Side-chain replacements in a minibinder against a putative rubrerythrin

The target, a putative rubrerythrin-subfamily protein from Acidobacteriaceae, is represented by this sequence: MLEISAENEFAIQDLLAAFEDETNAQAKYLAFAEKADAEQLHGAASLCRAAARSEHFHAARHARAMRQLGVDVQCAPRKAEVKSTLENMRNALEAEEHEIVEMYPGVLEAARKQRNQTVIRSFTWAMEAEKSHAVLYGEAVALLEAGRSDSWIEDAREFYVCPECGYTAETLKRDESCPVCRCSQERFEAVE

The starting design is an 87-residue minibinder: MDYLEFLRKFGDILSENVNKEAYRNLLDMADEFRDWILEKIEKGEKPTPEEAKKELEKLFKEYAEEDEDEELFEKIEKFFKELLKEL

Predicted complex (target, then binder):
């Protein structure tokens, strides 16, 4: 594809916006992990690093889709605002819910009209994987609000991230496939 | 078959392949081939099974880097034959 059609221009704009969102989310979650470690909430830090790794995979897949449309991209992430870990986990949960309910459904509607299956796959996998982040961030918020320092939130631990779609799990089920993209869970990355 | 179901079923065909670059390449191939089929149908030129096999062989050679996995190709071809019947 040497020329960019009007339809591909809209797809590239949506992919770029999603790519920038995921790149910014990655940087933000890494900053949240540093804050969580400084607050001795090492399990929350592990979760943030796992979510950041997941957002990296989303960004990489969006970039791959843009390259197939003839565009190479880079993004310098915005500097993230960092507050208390509880406030940061609430921010992360709200951001994930916005992606699931508003952002990805909107860009998917447009992508389906354009019938670009690679673009649809990139958005579909990211949106489905964000649901796993929302579950985990929701658990972190609930634990922090309850003052449960004797839970997983204090101690560093492994989370497992699908390298294809970013699905993030608390446990690795080696004999099963990713529930989103169906790659083997043996391929999941452990992130602590 | 909607697209999420397509991705799940195709991913299951690839589930025994742990080489991450081959996995990604073959998913990209599957998307390109599905796009080719849908474009042909939109133009009223639905491919015959023979035309579809020829295009799939071309794409598989390009994306699989001379892997020469005939058993995998046959599974992929069978999947797309069934998909083509639905369309």
């Amino acid at each position: 594809m040497l020329e960019i059609s009007a339809e591909n221009e809209f797809a590239i704009q949506d992919l770029l916006a999603a790519f920038e969102d995921e790149t910014n989310a990655q940087a933000k979650y890494l900053a949240f992990a540093e804050k969580a470690d400084a607050e001795q909430l090492h399990g929350a830090a592990s979760l943030c690093r796992a979510a950041a790794r997941s957002e990296h995979f989303h960004a990489a897949r969006h970039a791959r889709a843009m390259r197939q449309l003839g565009v190479d991209v880079q993004c310098a992430p915005r500097k993230a605002e960092v507050k208390s870990t509880l406030e940061n986990m609430r921010n992360a949960l709200e951001a994930e819910e916005h992606e699931i309910v508003e952002m990805y459904p909107g860009v998917l509607e447009a992508a389906r009209k354009q019938r670009n299956q690679t673009v649809i796959r990139s958005f579909t996998w990211a949106m489905e994987a964000e649901k796993s982040h929302a579950v985990l961030y929701g658990e972190a918020v609930a634990l922090l609000e309850a003052g449960r320092s004797d839970s997983w939130i204090e101690d560093a631990r492994e989370f497992y991230v699908c390298p294809e779609c970013g699905y993030t799990a608390e446990t690795l089920k080696r004999d099963e496939s990713c529930p989103v993209c169906r790659c083997s869970q043996e391929r999941f990355e452990a992130v602590e | 078959m909607d697209y999420l179901e397509f991705l799940r079923k195709f991913g299951d065909i690839l589930s025994e392949n742990v080489n991450k670059e081959a996995y990604r390449n073959l998913l990209d191939m599957a998307d390109e081939f599905r796009d080719w089929i849908l474009e042909k149908i939109e133009k009223g030129e639905k491919p015959t099974p023979e035309e579809a096999k020829k295009e799939l062989e071309k794409l598989f050679k390009e994306y699989a880097e001379e892997d020469e996995d005939e058993e995998l190709f046959e599974k992929i071809e069978k999947f797309f034959k069934e998909l083509l019947k639905e369309l």

The target site combines helical residues, including R61, R64, Q117, R121 and W125, with loop residues, including R115, E164 and the stretch from R174 to S184. All structures and outcomes described here are model predictions, not experimental measurements. Each mutant is made from, and compared with, the best design up to that point, called the parent sequence. The first parent is the starting design, which the model cannot place on the target with confidence.

1. L7W, in the binder's first helix, is predicted to improve binding. The binder now takes a defined position, with W7 lying against the target's R121, T124 and W125. The broad indole ring probably covers this helical surface better than leucine can. W7 is carried forward.

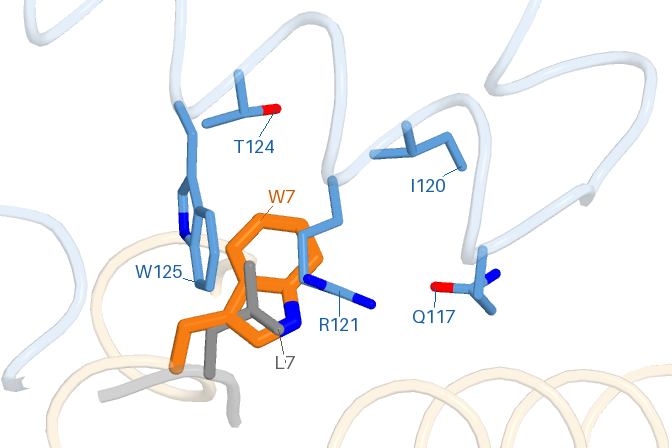
L7W near target residues Q117, I120, R121, T124 and W125, with the old side chain gray, the new one orange and the target's residues blue. Dashes in these pictures mark polar contacts in a single prediction; a bond that most other predictions lack is treated as absent in the text.

2. With D31P/E42S, both in the second helix, predicted affinity falls sharply. In the parent, D31 touches the target's Q117, hydrogen-bonds to T118 and forms a salt bridge with R121, while E42 pairs with target R115. The mutant has no reliable placement. Losing these acids may be responsible, as may a proline-distorted helix. The parent stays.

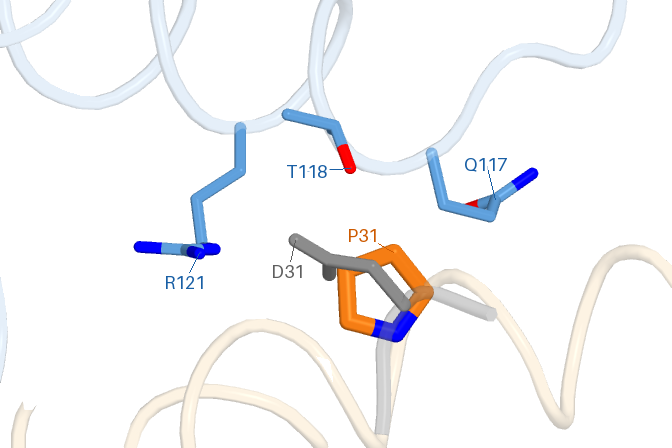
D31P, laid onto the earlier design's pose, with target residues Q117, T118 and R121.

3. N19G leaves predicted binding essentially unchanged. Neither asparagine nor glycine at this binder loop position makes lasting contact with the target, which fits the neutral result. N19 is retained.

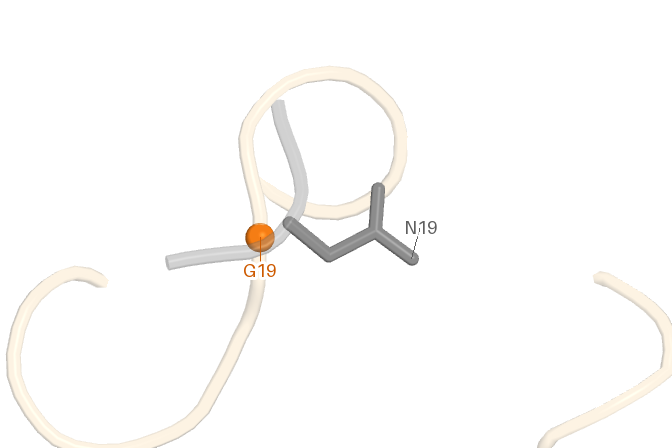
N19G, with no target residue close enough to be drawn.

4. L27M/R34F, in the second helix, gives a far better predicted binder. L27 touches the target's W125, whereas the flexible methionine reaches R121 as well. F34 meets target Q117 as arginine did, but removes a positive charge near an arginine-rich surface. Elsewhere, binder D28 gains a salt bridge with target R61 and binder R24 no longer crowds that like charge, although W7 loses target W125. The two contributions cannot be separated, and both replacements enter the parent sequence.

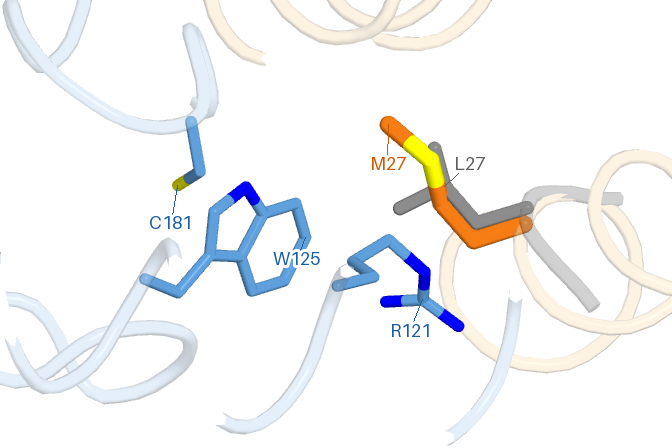
L27M with target residues R121, W125 and C181.

5. W7V/K20Q ranks worse. Valine trades tryptophan's contacts with the target's I120 and R121 for W125 and C181. In the second helix, K20 rests against target R187, while Q20 hydrogen-bonds to both R187 and E164. The loss of the large ring may outweigh these new bonds, though the pairing leaves this uncertain. Neither is kept.

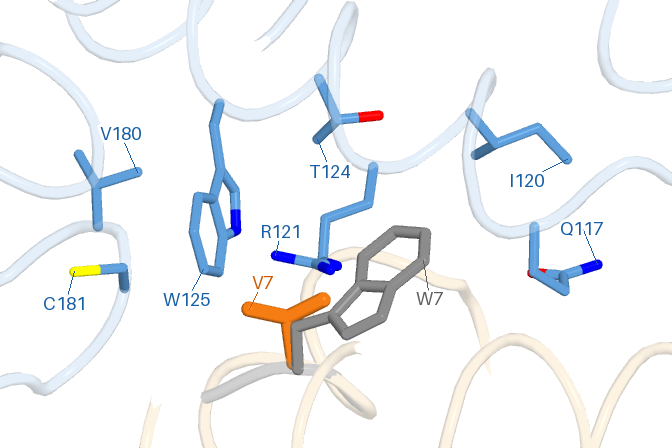
W7V with target residues Q117, I120, R121, T124, W125, V180 and C181.

6. The predicted effect of S15R/D35Y is strongly negative. S15, in the first helix, hydrogen-bonds to the backbone of target R182; arginine instead bonds to S177 and touches S184. D35, in the second helix, contacts the target's N116 and bonds to the Q117 backbone, whereas tyrosine only leans on R115. Each replacement thus gives up a backbone hydrogen bond, and either could be costly. The parent stands.

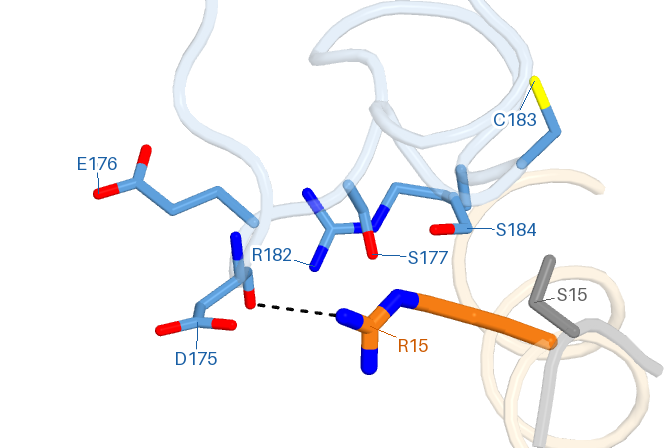
S15R with target residues D175, E176, S177, R182, C183 and S184.

7. S15W/R24I is predicted to impair binding severely. Tryptophan spreads across the target's E176, S177, C183 and S184 but lacks the bond to the R182 backbone. In the second helix, I24 still touches target E164 without arginine's salt bridge. Binder M27 also loses target R121, and binder D28 its pairing with R61. Added bulk apparently cannot make up for these interactions, and the mutant is dropped.

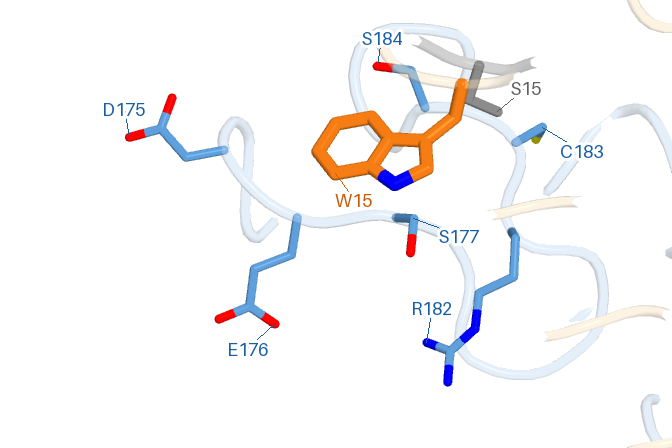
S15W with target residues D175, E176, S177, R182, C183 and S184.

8. Y3K/W7I ranks far worse. Y3, early in the first helix, lies against the target's R112, Q117 and I120; lysine keeps I120 and hydrogen-bonds to Q117 but loses R112. Isoleucine at position 7 exchanges target I120 for W125, and binder D28 again parts from target R61. Removing both aromatic rings while adding positive charge near arginines plausibly explains the fall. The parent is unchanged.

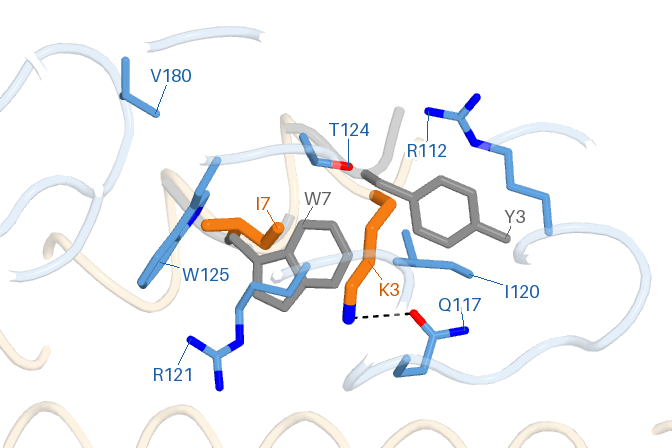
Y3K/W7I with target residues R112, Q117, I120, R121, T124, W125 and V180.

9. R8N, in the first helix, makes a poorer predicted binder. Arginine hydrogen-bonds to the backbone of target P179 and lies along R182. Asparagine keeps only the R182 contact, probably being too short to reach P179, and binder Y3 loses target R112. R8 stays.

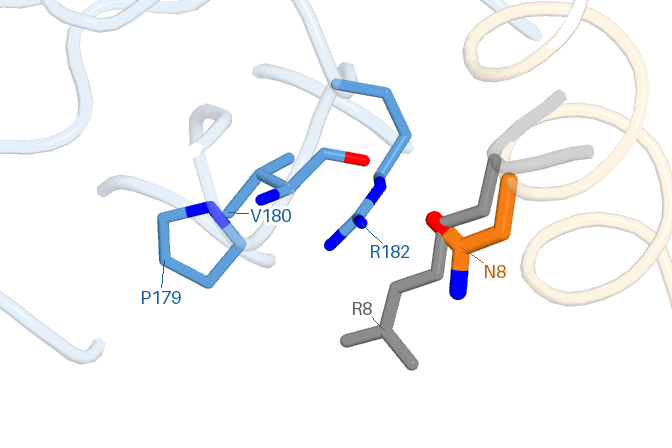
R8N with target residues P179, V180 and R182.

10. With W7I alone, predicted affinity falls. Isoleucine touches the target's R121 and W125 but not I120, and binder Y3 shifts from the target's R112 and Q117 toward R121 and T124. This isolated replacement suggests that hydrophobicity is not enough at position 7: the large ring may also help to seat the first helix. W7 remains.

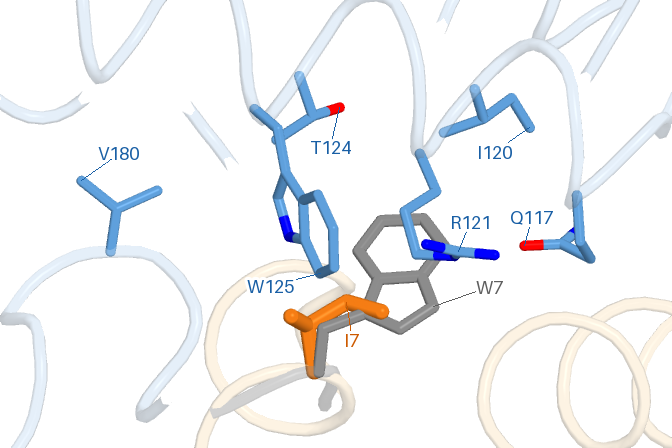
W7I with target residues Q117, I120, R121, T124, W125 and V180.

11. R8D has a large negative predicted effect. The parent's contacts with the target's P179 and R182 give way to a complex the model cannot settle on. Although an acid might seem suited to R182, aspartate is short and cannot donate a hydrogen bond to a backbone carbonyl, which may be why it fares even worse than asparagine. It is not adopted.

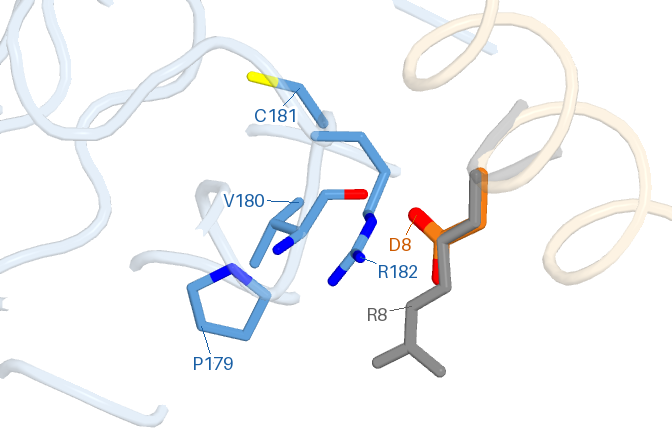
R8D, laid onto the earlier design's pose, with target residues P179, V180, C181 and R182.

12. E16F/K20Q ranks better. E16, in the binder's loop, has no persistent partner, whereas phenylalanine rests on the target's E176 and S184. Q20 keeps the contact with target R187, without lysine's like charge, and hydrogen-bonds to E164. Binder S15 gains a bond to target S177. Added surface and better charge matching may both contribute, and the pair joins the parent sequence.

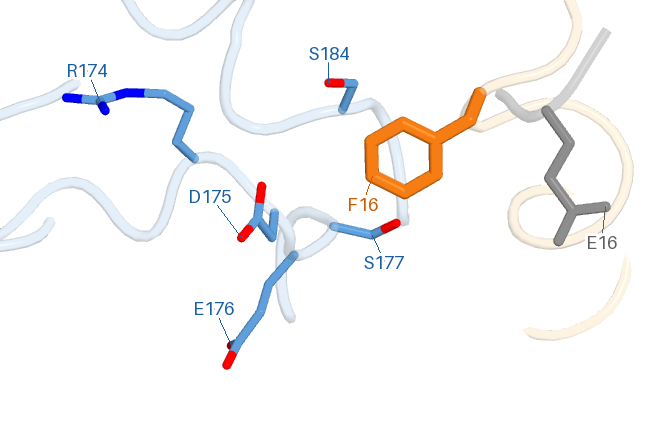
E16F with target residues R174, D175, E176, S177 and S184.

13. For R8N/Y23F, the predicted effect is roughly neutral. N8 again lacks the bond to target P179. In the second helix, Y23 touches the target's W125, E164 and C183 and hydrogen-bonds to the C181 backbone. Phenylalanine loses that bond and W125, but contacts E164 and C181 through C183. The contacts do not clearly explain why the earlier cost of R8N disappears. The parent is kept.

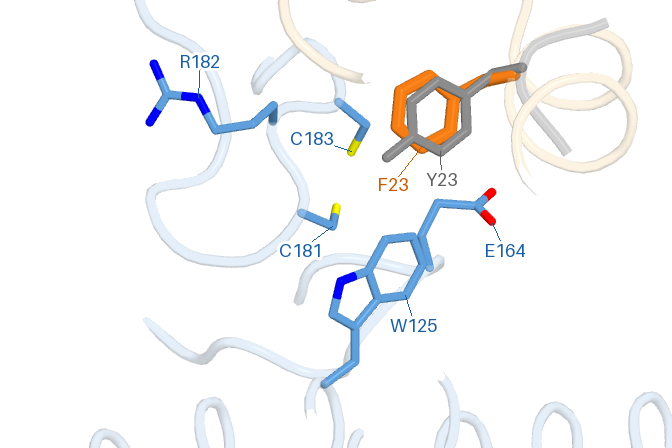
Y23F with target residues W125, E164, C181, R182 and C183.

14. Y3H/R8N is predicted to impair binding. Histidine retains target I120 and hydrogen-bonds to Q117 but, like lysine, loses R112. N8 forfeits the bond to target P179, and binder Y23 leaves target W125. Since R8N alone ranked worse on an earlier parent, the fall cannot be pinned on histidine. Neither goes forward.

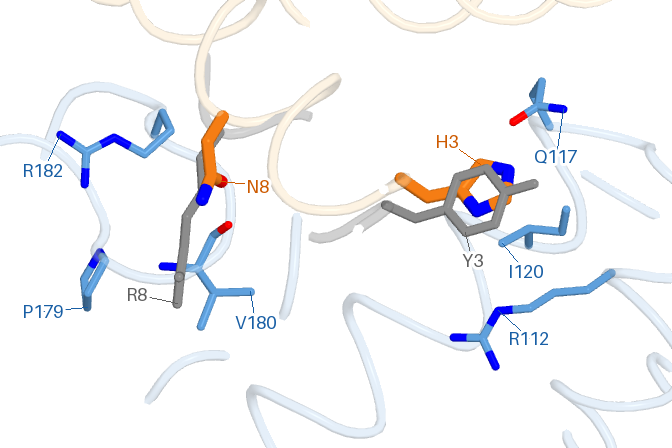
Y3H/R8N with target residues R112, Q117, I120, P179, V180 and R182.

15. L4M/Y23F ranks about level with the parent. In the first helix, methionine meets the target's T124 and E128 just as leucine does. F23 again exchanges the hydrogen bond and the W125 contact for nonpolar contact along the target's C181 to C183, suggesting that the tyrosine hydroxyl is dispensable. The parent stands.

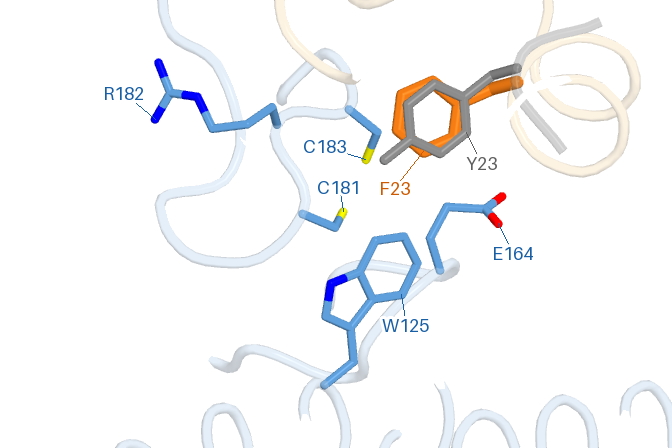
Y23F with target residues W125, E164, C181, R182 and C183.

16. Under W7D/E42A, predicted affinity drops steeply. D7 replaces the ring's contact with target R121 by a salt bridge and hydrogen-bonds to W125, but binder D28 loses its own salt bridge to R121. Alanine only grazes target R115, the partner of E42. The new polar bonds seem poor compensation, although the loss cannot be divided between the replacements. The mutant is set aside.

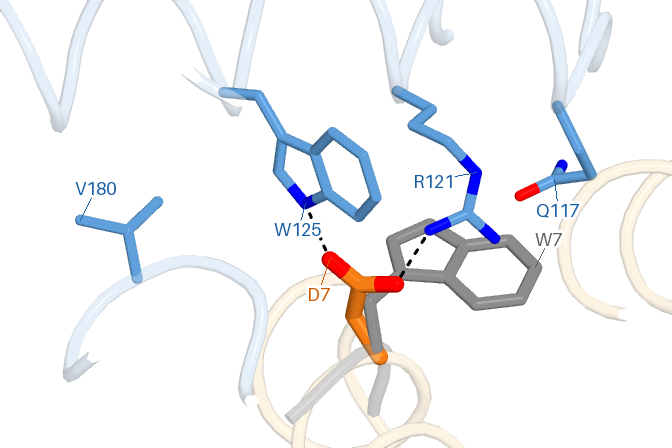
W7D with target residues Q117, R121, W125 and V180.

The best design overall is mutant 12, which carries L7W/E16F/K20Q/L27M/R34F, ranks far better than the start and has a confidently modelled interface: MDYLEFWRKFGDILSFNVNQEAYRNLMDMADEFFDWILEKIEKGEKPTPEEAKKELEKLFKEYAEEDEDEELFEKIEKFFKELLKEL

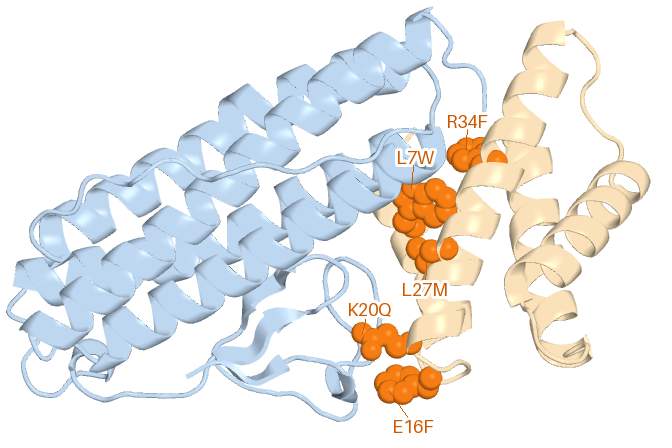
The whole final complex, with the target pale blue, the binder pale orange and the side chains that differ from the start shown as orange spheres.

Against the target's helical surface, the predictions favor large aromatic or hydrophobic binder side chains, most clearly W7 on R121. It is accompanied by binder Y3 on R112 and I120, M27 on R121 and W125, and F34 on Q117, though these were never tested singly. The best design also meets target arginines with binder acids: D12 with R182, D28 with R64 and R121, D31 with R121, and E42 with R115. Binder D35 bonds to the target's Q117 backbone.

Along the target's loops, the predictions favor well-placed hydrogen bonding: a long R8 reaching the P179 backbone, a small S15 at S177 and R182, and Q20 and R24 facing E164. Binder F16 adds nonpolar contact with the target's E176 and S184. There appears to be latitude for leucine or methionine at binder position 4, glycine at 19 and either tested aromatic at 23. The predictions argue against smaller side chains at position 7 and an acid at 8. Less certainly, because the replacements came in pairs, they also argue against lysine at 3, bulk at 15, and removing the charged residues at 24, 31, 35 and 42.